# Designing a minibinder for a bacterial MoaD/ThiS family protein

This site asks a binder to solve two chemical problems at once: covering aromatic side chains displayed on β-strands, and satisfying the charges and exposed backbone of the loops beside them. The target is a bacterial MoaD/ThiS family protein, and the starting binder is a helical miniprotein of 63 residues.

Target sequence: MKVNFYATYRPIVGGKTIDFDVDHGLTVHQLVEAIIARFPAMRREMLDEHGQIYSHVHIFVNGRDACYLDHGMETVIQAEDTLNIFPPVGGG

Starting binder: GEESSDVLTAEKYAALLKYFKKKGESMTQEEFEKLMKKTVPSPAFDPKALYKDLRKRLKKEKQ

Here is the predicted structure of the unmutated complex.
């Protein structure tokens, strides 16, 4: 599974696109947990003090904004889905 | 480069969402797709699918 990181996330993960070797049926929330397990510094960027994904973190599942999908962050990700994750600010 | 474009895309996306919410039901799918391709020209987005998702959410929020 390939995840594309943008802007201020890129130096944290050390690249633009990161491959995660995960099985099918992963939810968006479970993907975020996998990201943090590999890159602990991403926790403060993506999760609030209660373990919820910040609403200002934009996670696109195959071109669709997860926060506008019926199941939100519990949306099930397919292996071939394209993931794009944007921080709240886009400044260069 | 691609880095600069992708970074600016996040800010432009937020502005596009604000505009879409302002226009409400008057914006058609074709109009949204054209606007999105003009404003946030990135393969990271699927304007067709996003329009349907946003329209559904806005209808729910009007109750």
């Amino acid at each position: 599974m390939k995840v594309n990181f943008y802007a201020t996330y890129r130096p944290i993960v050390g690249g633009k696109t990161i491959d995660f070797d995960v099985d099918h049926g992963l939810t968006v929330h479970q993907l975020v947990e996998a990201i943090i397990a590999r890159f602990p510094a991403m926790r403060r960027e993506m999760l609030d003090e209660h373990g919820q994904i910040y609403s200002h973190v934009h996670i696109f599942v195959n071109g669709r904004d997860a926060c506008y999908l019926d199941h939100g962050m519990e949306t099930v990700i397919q292996a071939e889905d394209t993931l794009n994750i944007f921080p709240p600010v886009g400044g260069g | 480069g691609e880095e600069s474009s992708d970074v600016l895309t996040a800010e432009k996306y937020a502005a596009l969402l604000k505009y879409f919410k302002k226009k409400g039901e008057s914006m058609t799918q074709e109009e949204f797709e054209k606007l999105m391709k003009k404003t946030v020209p990135s393969p990271a987005f699927d304007p067709k699918a996003l329009y349907k998702d946003l329209r559904k959410r806005l209808k729910k929020e009007k109750q």

Every structure here, and every verdict on whether a change helps, harms or preserves binding, is computed rather than measured. Each trial makes several changes to the baseline, meaning the best binder so far, and is compared with it.

## Trial 1

With isoleucine in place of Glu3, methionine in place of Ala10 and phenylalanine in place of Met36, predicted affinity moves upward. In helix 1, Ala10 only grazes the target's Phe86 and Pro87, whereas Met10 lies against its His58, Phe60, Phe86 and Val89. Neither Ile3 nor Phe36 holds a lasting contact, so a flexible, nonpolar chain covering the aromatic patch is the likeliest explanation, though it is not tested alone. All three changes enter the baseline.

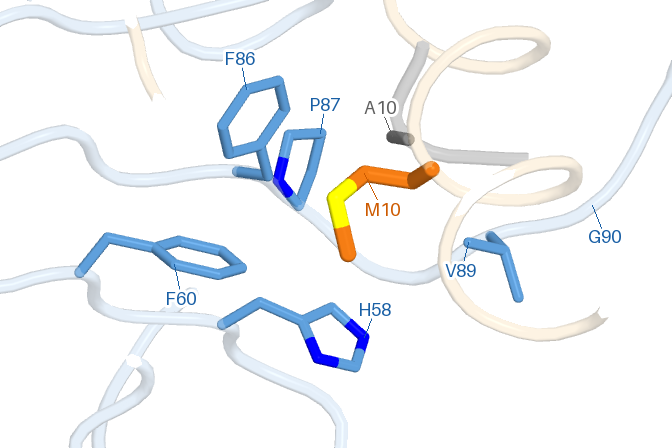
Methionine (orange) in place of Ala10 (gray), with target residues including His58, Phe60, Phe86 and Val89 in blue. Throughout, dashed lines are the polar contacts of just the one model drawn; some don't hold up in repeat predictions, and the text doesn't count them.

## Trial 2

Glutamate in place of Ser5 and arginine in place of Glu11 leave modelled binding about as it is. Position 5 stays off the interface. Glu11 rests on the target's Val89, while Arg11 merely brushes that residue and nearby Gly92. Neither change is kept.

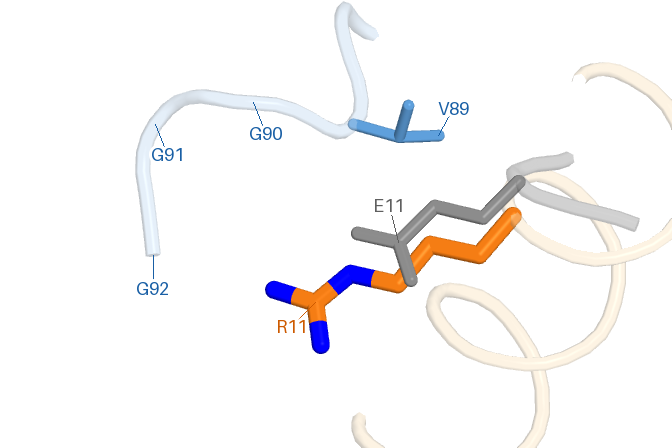
Arginine in place of Glu11, beside target residues Val89 to Gly92.

## Trial 3

The variant with leucine in place of Ala44 and alanine in place of Arg57 is predicted to bind about as strongly as the baseline. In the binder's loop, Leu44 trades target Asn84 for Tyr6 and retains target Phe86, which binder Phe45 loses. Ala57 still meets target Tyr68 but gives up the hydrogen bond to the target's Cys67 backbone. Added packing by binder Asp53 and Lys56 may compensate. The baseline stands.

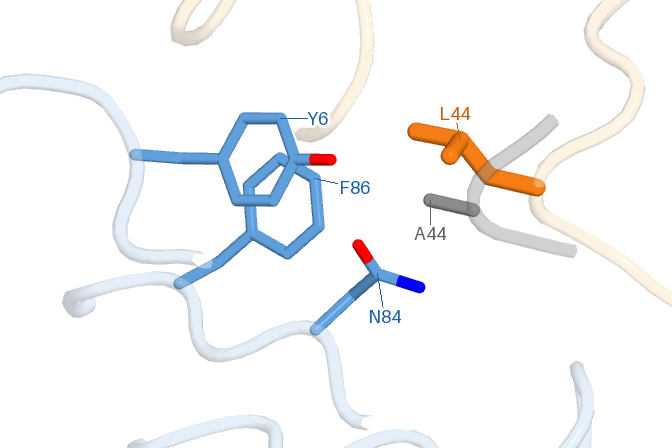
Leucine in place of Ala44, with target Tyr6, Asn84 and Phe86.

## Trial 4

For glycine in place of Asp6, tyrosine in place of Met10 and asparagine in place of Ala44, the computed effect is strongly unfavorable. No reliable complex emerges, so only the old contacts offer clues. Glycine cannot reproduce Asp6's salt bridge to target Arg10, and a rigid tyrosine may not fit where methionine does. The changes are dropped.

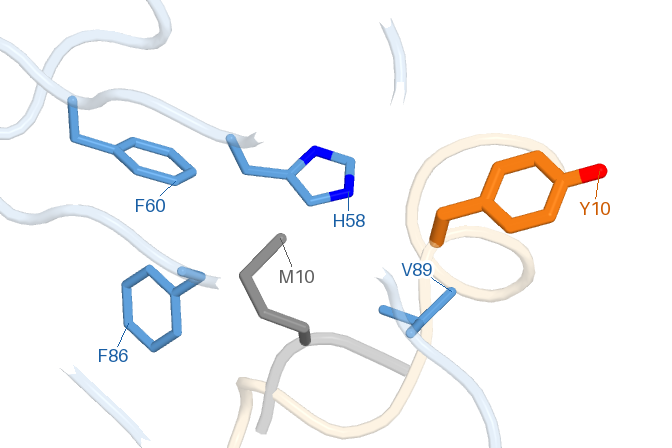
Tyrosine in place of Met10, overlaid on the baseline pose with target His58, Phe60, Phe86 and Val89.

## Trial 5

Checked in silico, glutamate in place of Asp6, glutamate in place of Asp46 and proline in place of Asp53 look like a major downgrade. The variant cannot be placed with confidence and is set aside. Proline removes the charge that pairs with target Arg64 and may distort helix 3, while the longer acids could misalign contacts made by the aspartates.

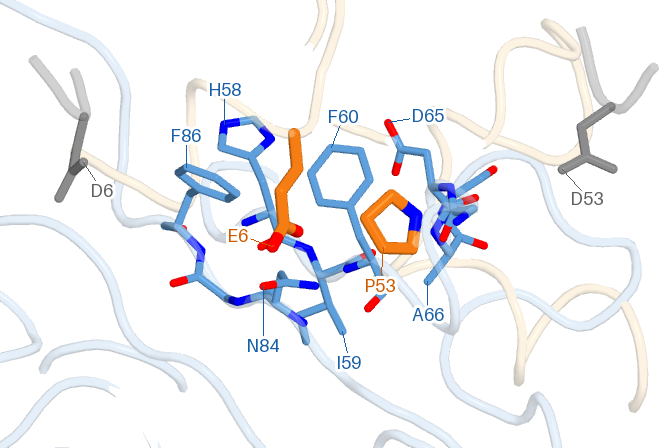
Glutamate in place of Asp6 and proline in place of Asp53, overlaid on the baseline pose with target residues including Phe60, Arg64 and Phe86.

## Trial 6

For aspartate in place of Ala49 and glutamate in place of Arg57, the predicted direction of binding is steeply downward. In the baseline, Ala49 sits against target Arg64, and Arg57 engages target Cys67 and Tyr68. The variant has no dependable docked structure, but a more acidic helix 3 may be repelled by the target's Asp65 and Asp70. Both changes are discarded.

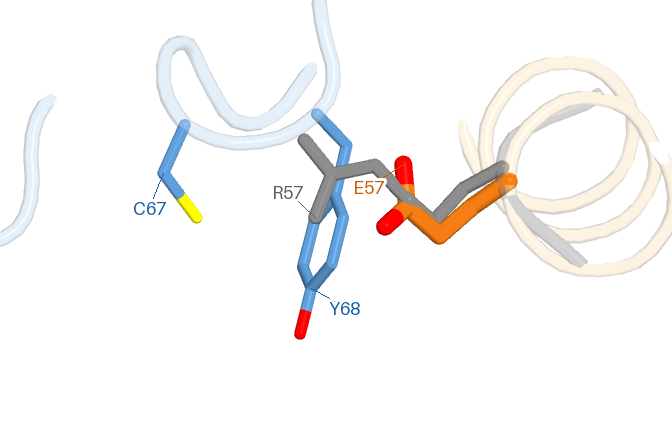
Glutamate in place of Arg57, overlaid on the baseline pose with target Cys67 and Tyr68.

## Trial 7

With lysine in place of Glu2 and isoleucine in place of Lys60, computed affinity hardly moves. Lys2 brings a like charge near target Arg10, and Ile60 loses a faint contact with target Asp70. Binder Met10 also leaves target Val89, and binder Arg57 loses its hydrogen bond. The contacts do not explain why this costs so little. The baseline stays.

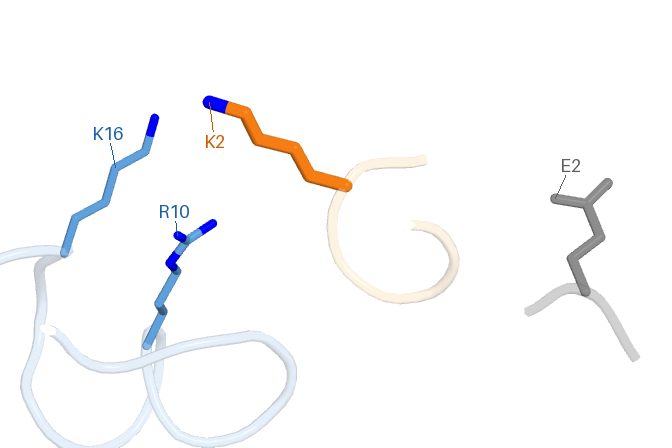
Lysine in place of Glu2 near target Arg10 and Lys16, with the baseline overlaid on the variant's pose.

## Trial 8

Arginine in place of Glu11 and leucine in place of Ala14 strengthen predicted binding. Leu14 reaches the target's His58, where alanine has no stable contact, and Arg11 both rests on target Val89 and hydrogen-bonds to its backbone. Since the pair containing Arg11 brings no gain in trial 2, the leucine probably matters, perhaps by extending the nonpolar face one turn beyond binder Met10. Both changes join the baseline.

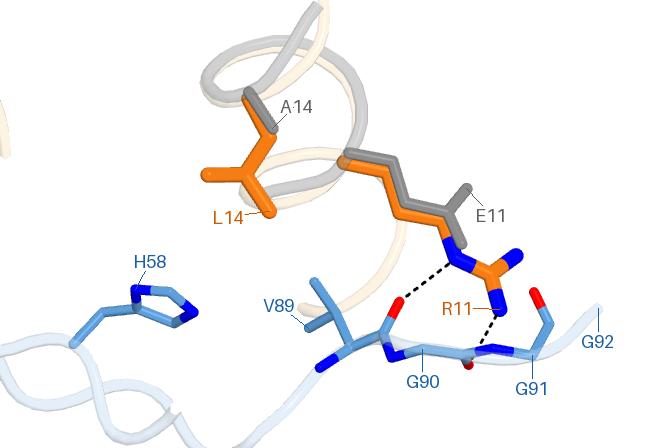
Arginine in place of Glu11 and leucine in place of Ala14, with target His58 and Val89 to Gly92.

## Trial 9

A variant with tyrosine in place of Val7, serine in place of Asp46 and lysine in place of Arg57 is expected to bind about as well as the baseline. Tyr7 keeps valine's contact with target Val89, spreads over target Ala7, Thr8 and Pro87, and hydrogen-bonds to that threonine. Hydrogen bonds lost at binder positions 11 and 57 may cancel the gain. Ser46 preserves the backbone-to-backbone bond with target Gly63, which needs no acidic side chain. Nothing is carried forward.

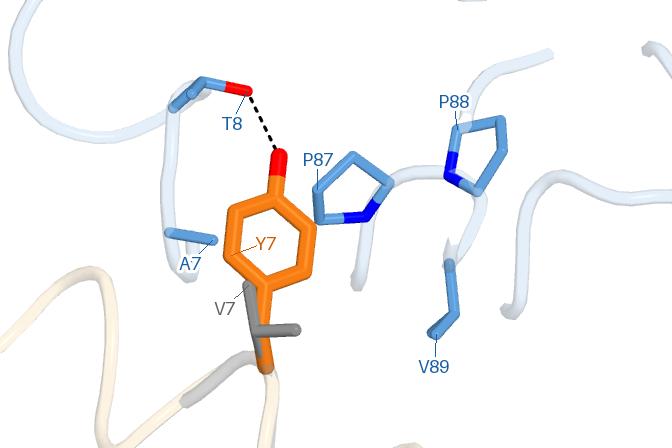
Tyrosine in place of Val7, with target Ala7, Thr8 and Pro87 to Val89.

## Trial 10

The modelled effect of valine in place of Met10 and tyrosine in place of Arg11 is unfavorable. Valine keeps most of methionine's partners but no longer reaches target Phe60. Tyr11 only skims target Val89 and loses the bond to its backbone. Either loss could account for the decline, and neither change is kept.

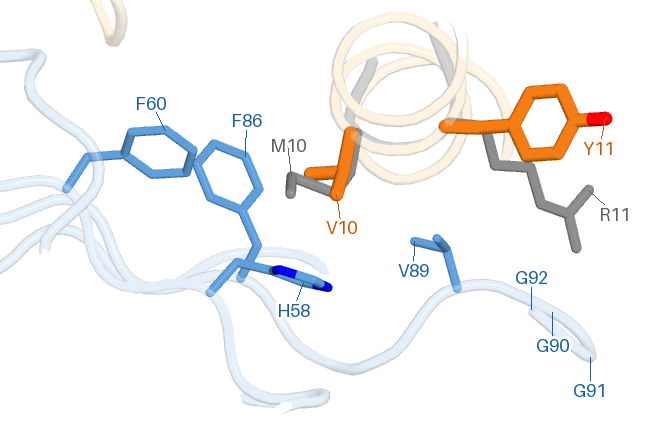
Valine in place of Met10 and tyrosine in place of Arg11, with target residues including His58, Phe60, Phe86 and Val89.

## Trial 11

By computation, leucine in place of Asp6, tyrosine in place of Arg11 and aspartate in place of Lys56 look like a large step down. Leu6 still touches target Tyr6 and Ala7, but loses the hydrogen bond to the latter's backbone and the salt bridge to target Arg10. Asp56 forfeits the bridge to target Asp70, and Tyr11 again loses arginine's hydrogen bond. Packing alone seems a poor substitute for these polar links. The baseline holds.

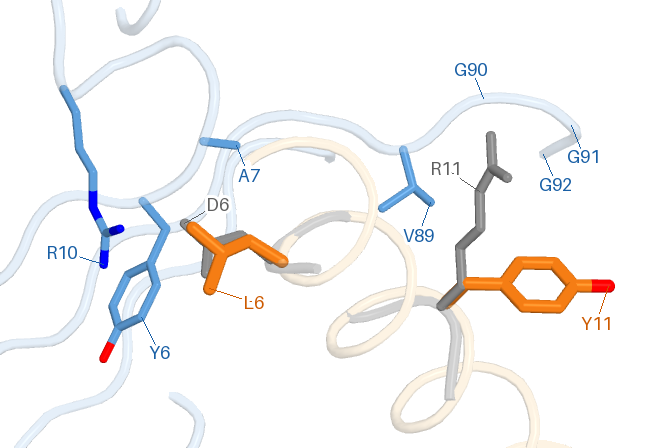
Leucine in place of Asp6 and tyrosine in place of Arg11, with target residues including Tyr6, Ala7, Arg10 and Val89.

## Trial 12

For tyrosine in place of Val7, isoleucine in place of Leu50 and lysine in place of Arg57, predicted binding shows no clear direction. Tyr7 makes the same broad contacts as in trial 9, and binder positions 11 and 57 again lose their hydrogen bonds. Ile50 sits more loosely than leucine against target Arg64 and Asp65. Gains and losses may balance, and the baseline is retained.

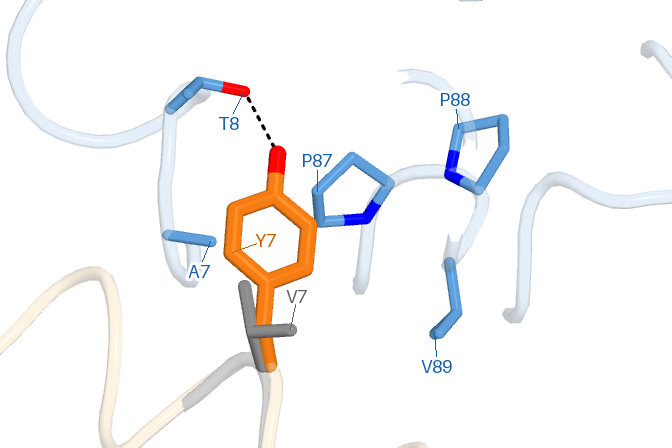
Tyrosine in place of Val7, beside target Ala7, Thr8 and Pro87 to Val89.

## Trial 13

With histidine in place of Leu14, leucine in place of Asp46 and lysine in place of Asp53, predicted affinity falls sharply. The binder's placement becomes uncertain. Lys53 would face target Arg64 with a like charge, His14 would offer target His58 a more polar partner, and Leu46 might disturb the loop at target Gly63. All are dropped.

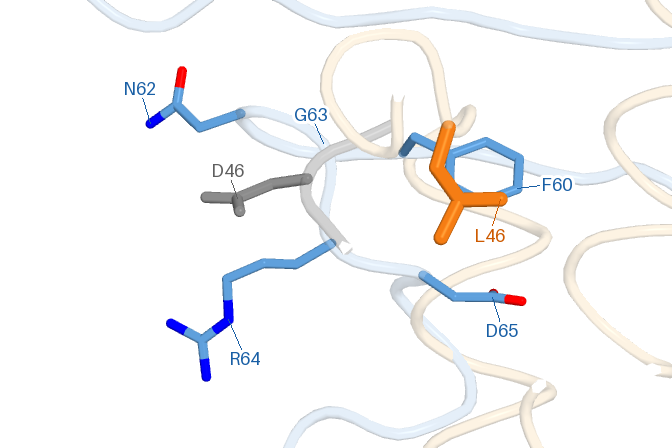
Leucine in place of Asp46, overlaid on the baseline pose with target Phe60 and Asn62 to Asp65.

## Trial 14

Alanine in place of Lys21 and phenylalanine in place of Leu50 greatly weaken computed binding. No trustworthy bound arrangement is found. Alanine cannot make Lys21's hydrogen bond to target Tyr68, and phenylalanine may be too bulky for leucine's place against target Arg64 and Asp65. Neither is adopted.

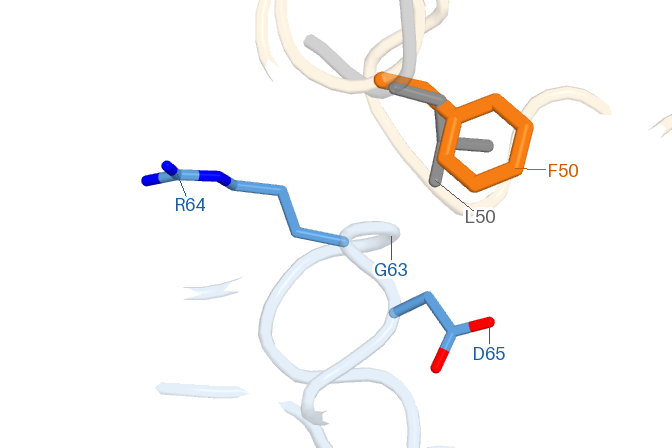
Phenylalanine in place of Leu50, overlaid on the baseline pose with target Gly63, Arg64 and Asp65.

## Trial 15

The variant with aspartate in place of Ala44 and methionine in place of Leu54 is predicted to bind far less strongly than the baseline. Asp44 hydrogen-bonds to target Tyr6 but abandons target Asn84 and Phe86, and binder Ile3 and Asp6 lose their packing against target Ala7. Met54 stays on target Tyr68, so suspicion falls mainly on placing a charge beside the aromatic patch. The baseline stands.

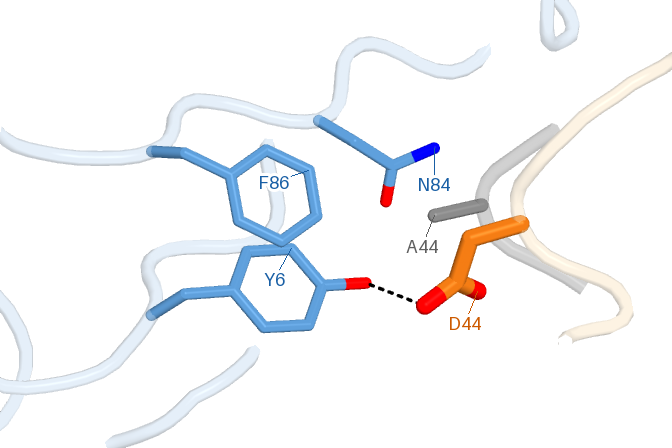
Aspartate in place of Ala44, with target Tyr6, Asn84 and Phe86.

## Trial 16

For glutamine in place of Glu2, asparagine in place of Ala44 and threonine in place of Asp46, the predicted effect is highly unfavorable. Gln2 loses the salt bridge that Glu2 makes with target Arg10 in this baseline. Thr46 keeps the backbone bond to target Gly63 and adds another hydrogen bond there. Asn44, like Asp44, bonds to target Tyr6 and leaves target Phe86, which suggests that this is a poor exchange. None is kept.

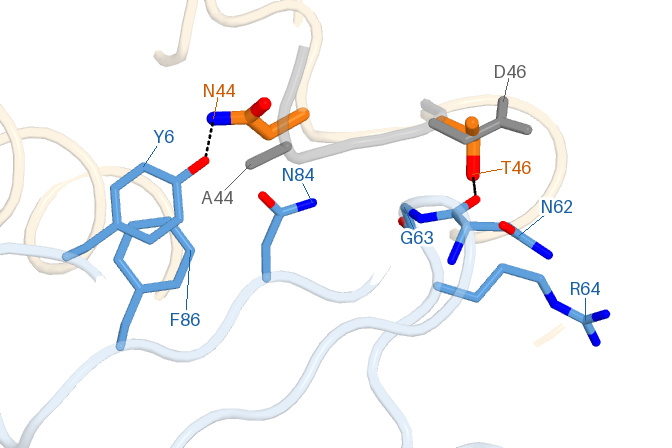
Asparagine in place of Ala44 and threonine in place of Asp46, with target residues including Tyr6, Gly63, Asn84 and Phe86.

## Trial 17

In silico, lysine in place of Arg11 and arginine in place of Leu54 look like a wash. Lys11 stays on target Val89 and shifts its hydrogen bond to the backbone of target Gly90. Arg54 still lies against target Tyr68, although binder Lys21 loses its bond to that residue. Long side chains appear to do similar work at these positions, and the baseline is unchanged.

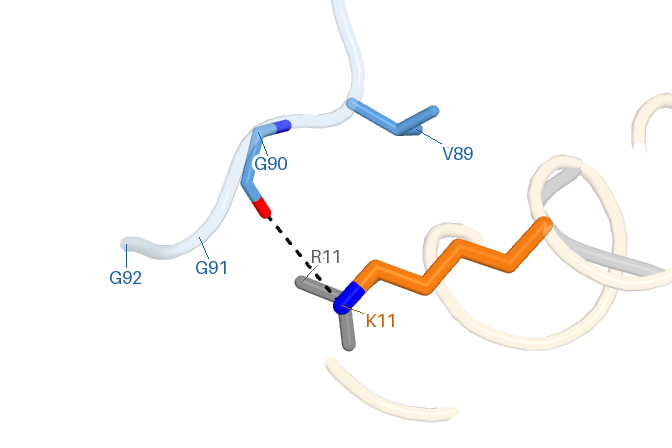
Lysine in place of Arg11, beside target Val89 to Gly92.

## What this target wants

The best design is that of trial 8, which carries Ile3, Met10, Arg11, Leu14 and Phe36. It is predicted to bind far better than the start, with a confidently modelled interface.

Final binder: GEISSDVLTMRKYLALLKYFKKKGESMTQEEFEKLFKKTVPSPAFDPKALYKDLRKRLKKEKQ

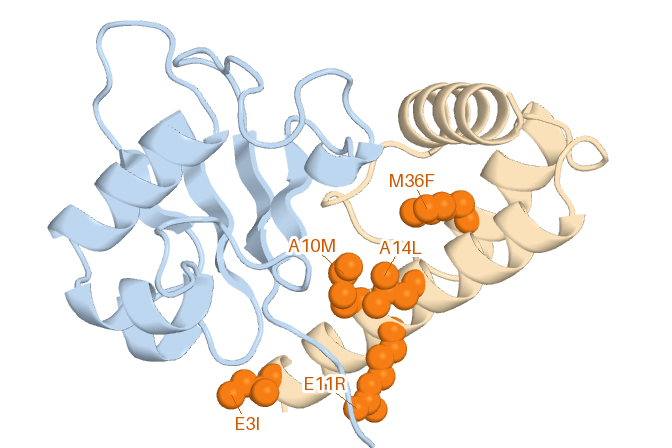
The final complex, with the target pale blue, the binder pale orange and side chains that differ from the start as orange spheres.

Because changes are always tested together, preferences at single positions remain inferences. The predictions favor a nonpolar center: flexible Met10 and neighboring Leu14 from binder helix 1, with Phe45 from its loop, covering the target's His58, Phe60, Phe86 and Val89. Binder position 44 suits alanine or leucine, and position 50 leucine or isoleucine.

Around that center they favor matched charges, with binder Asp6, Asp53 and Lys56 facing target Arg10, Arg64 and Asp70 respectively. Arginine or lysine serves at binder position 11, and aspartate or serine at position 46, whose backbone pairs with target Gly63. Position 57 tolerates lysine or alanine.

The predictions argue against variants that break those charge pairs, make helix 3 more acidic or insert proline into it, put valine or tyrosine at position 10, enlarge position 50 to phenylalanine, or trade the packing of position 44 on target Phe86 for a hydrogen bond.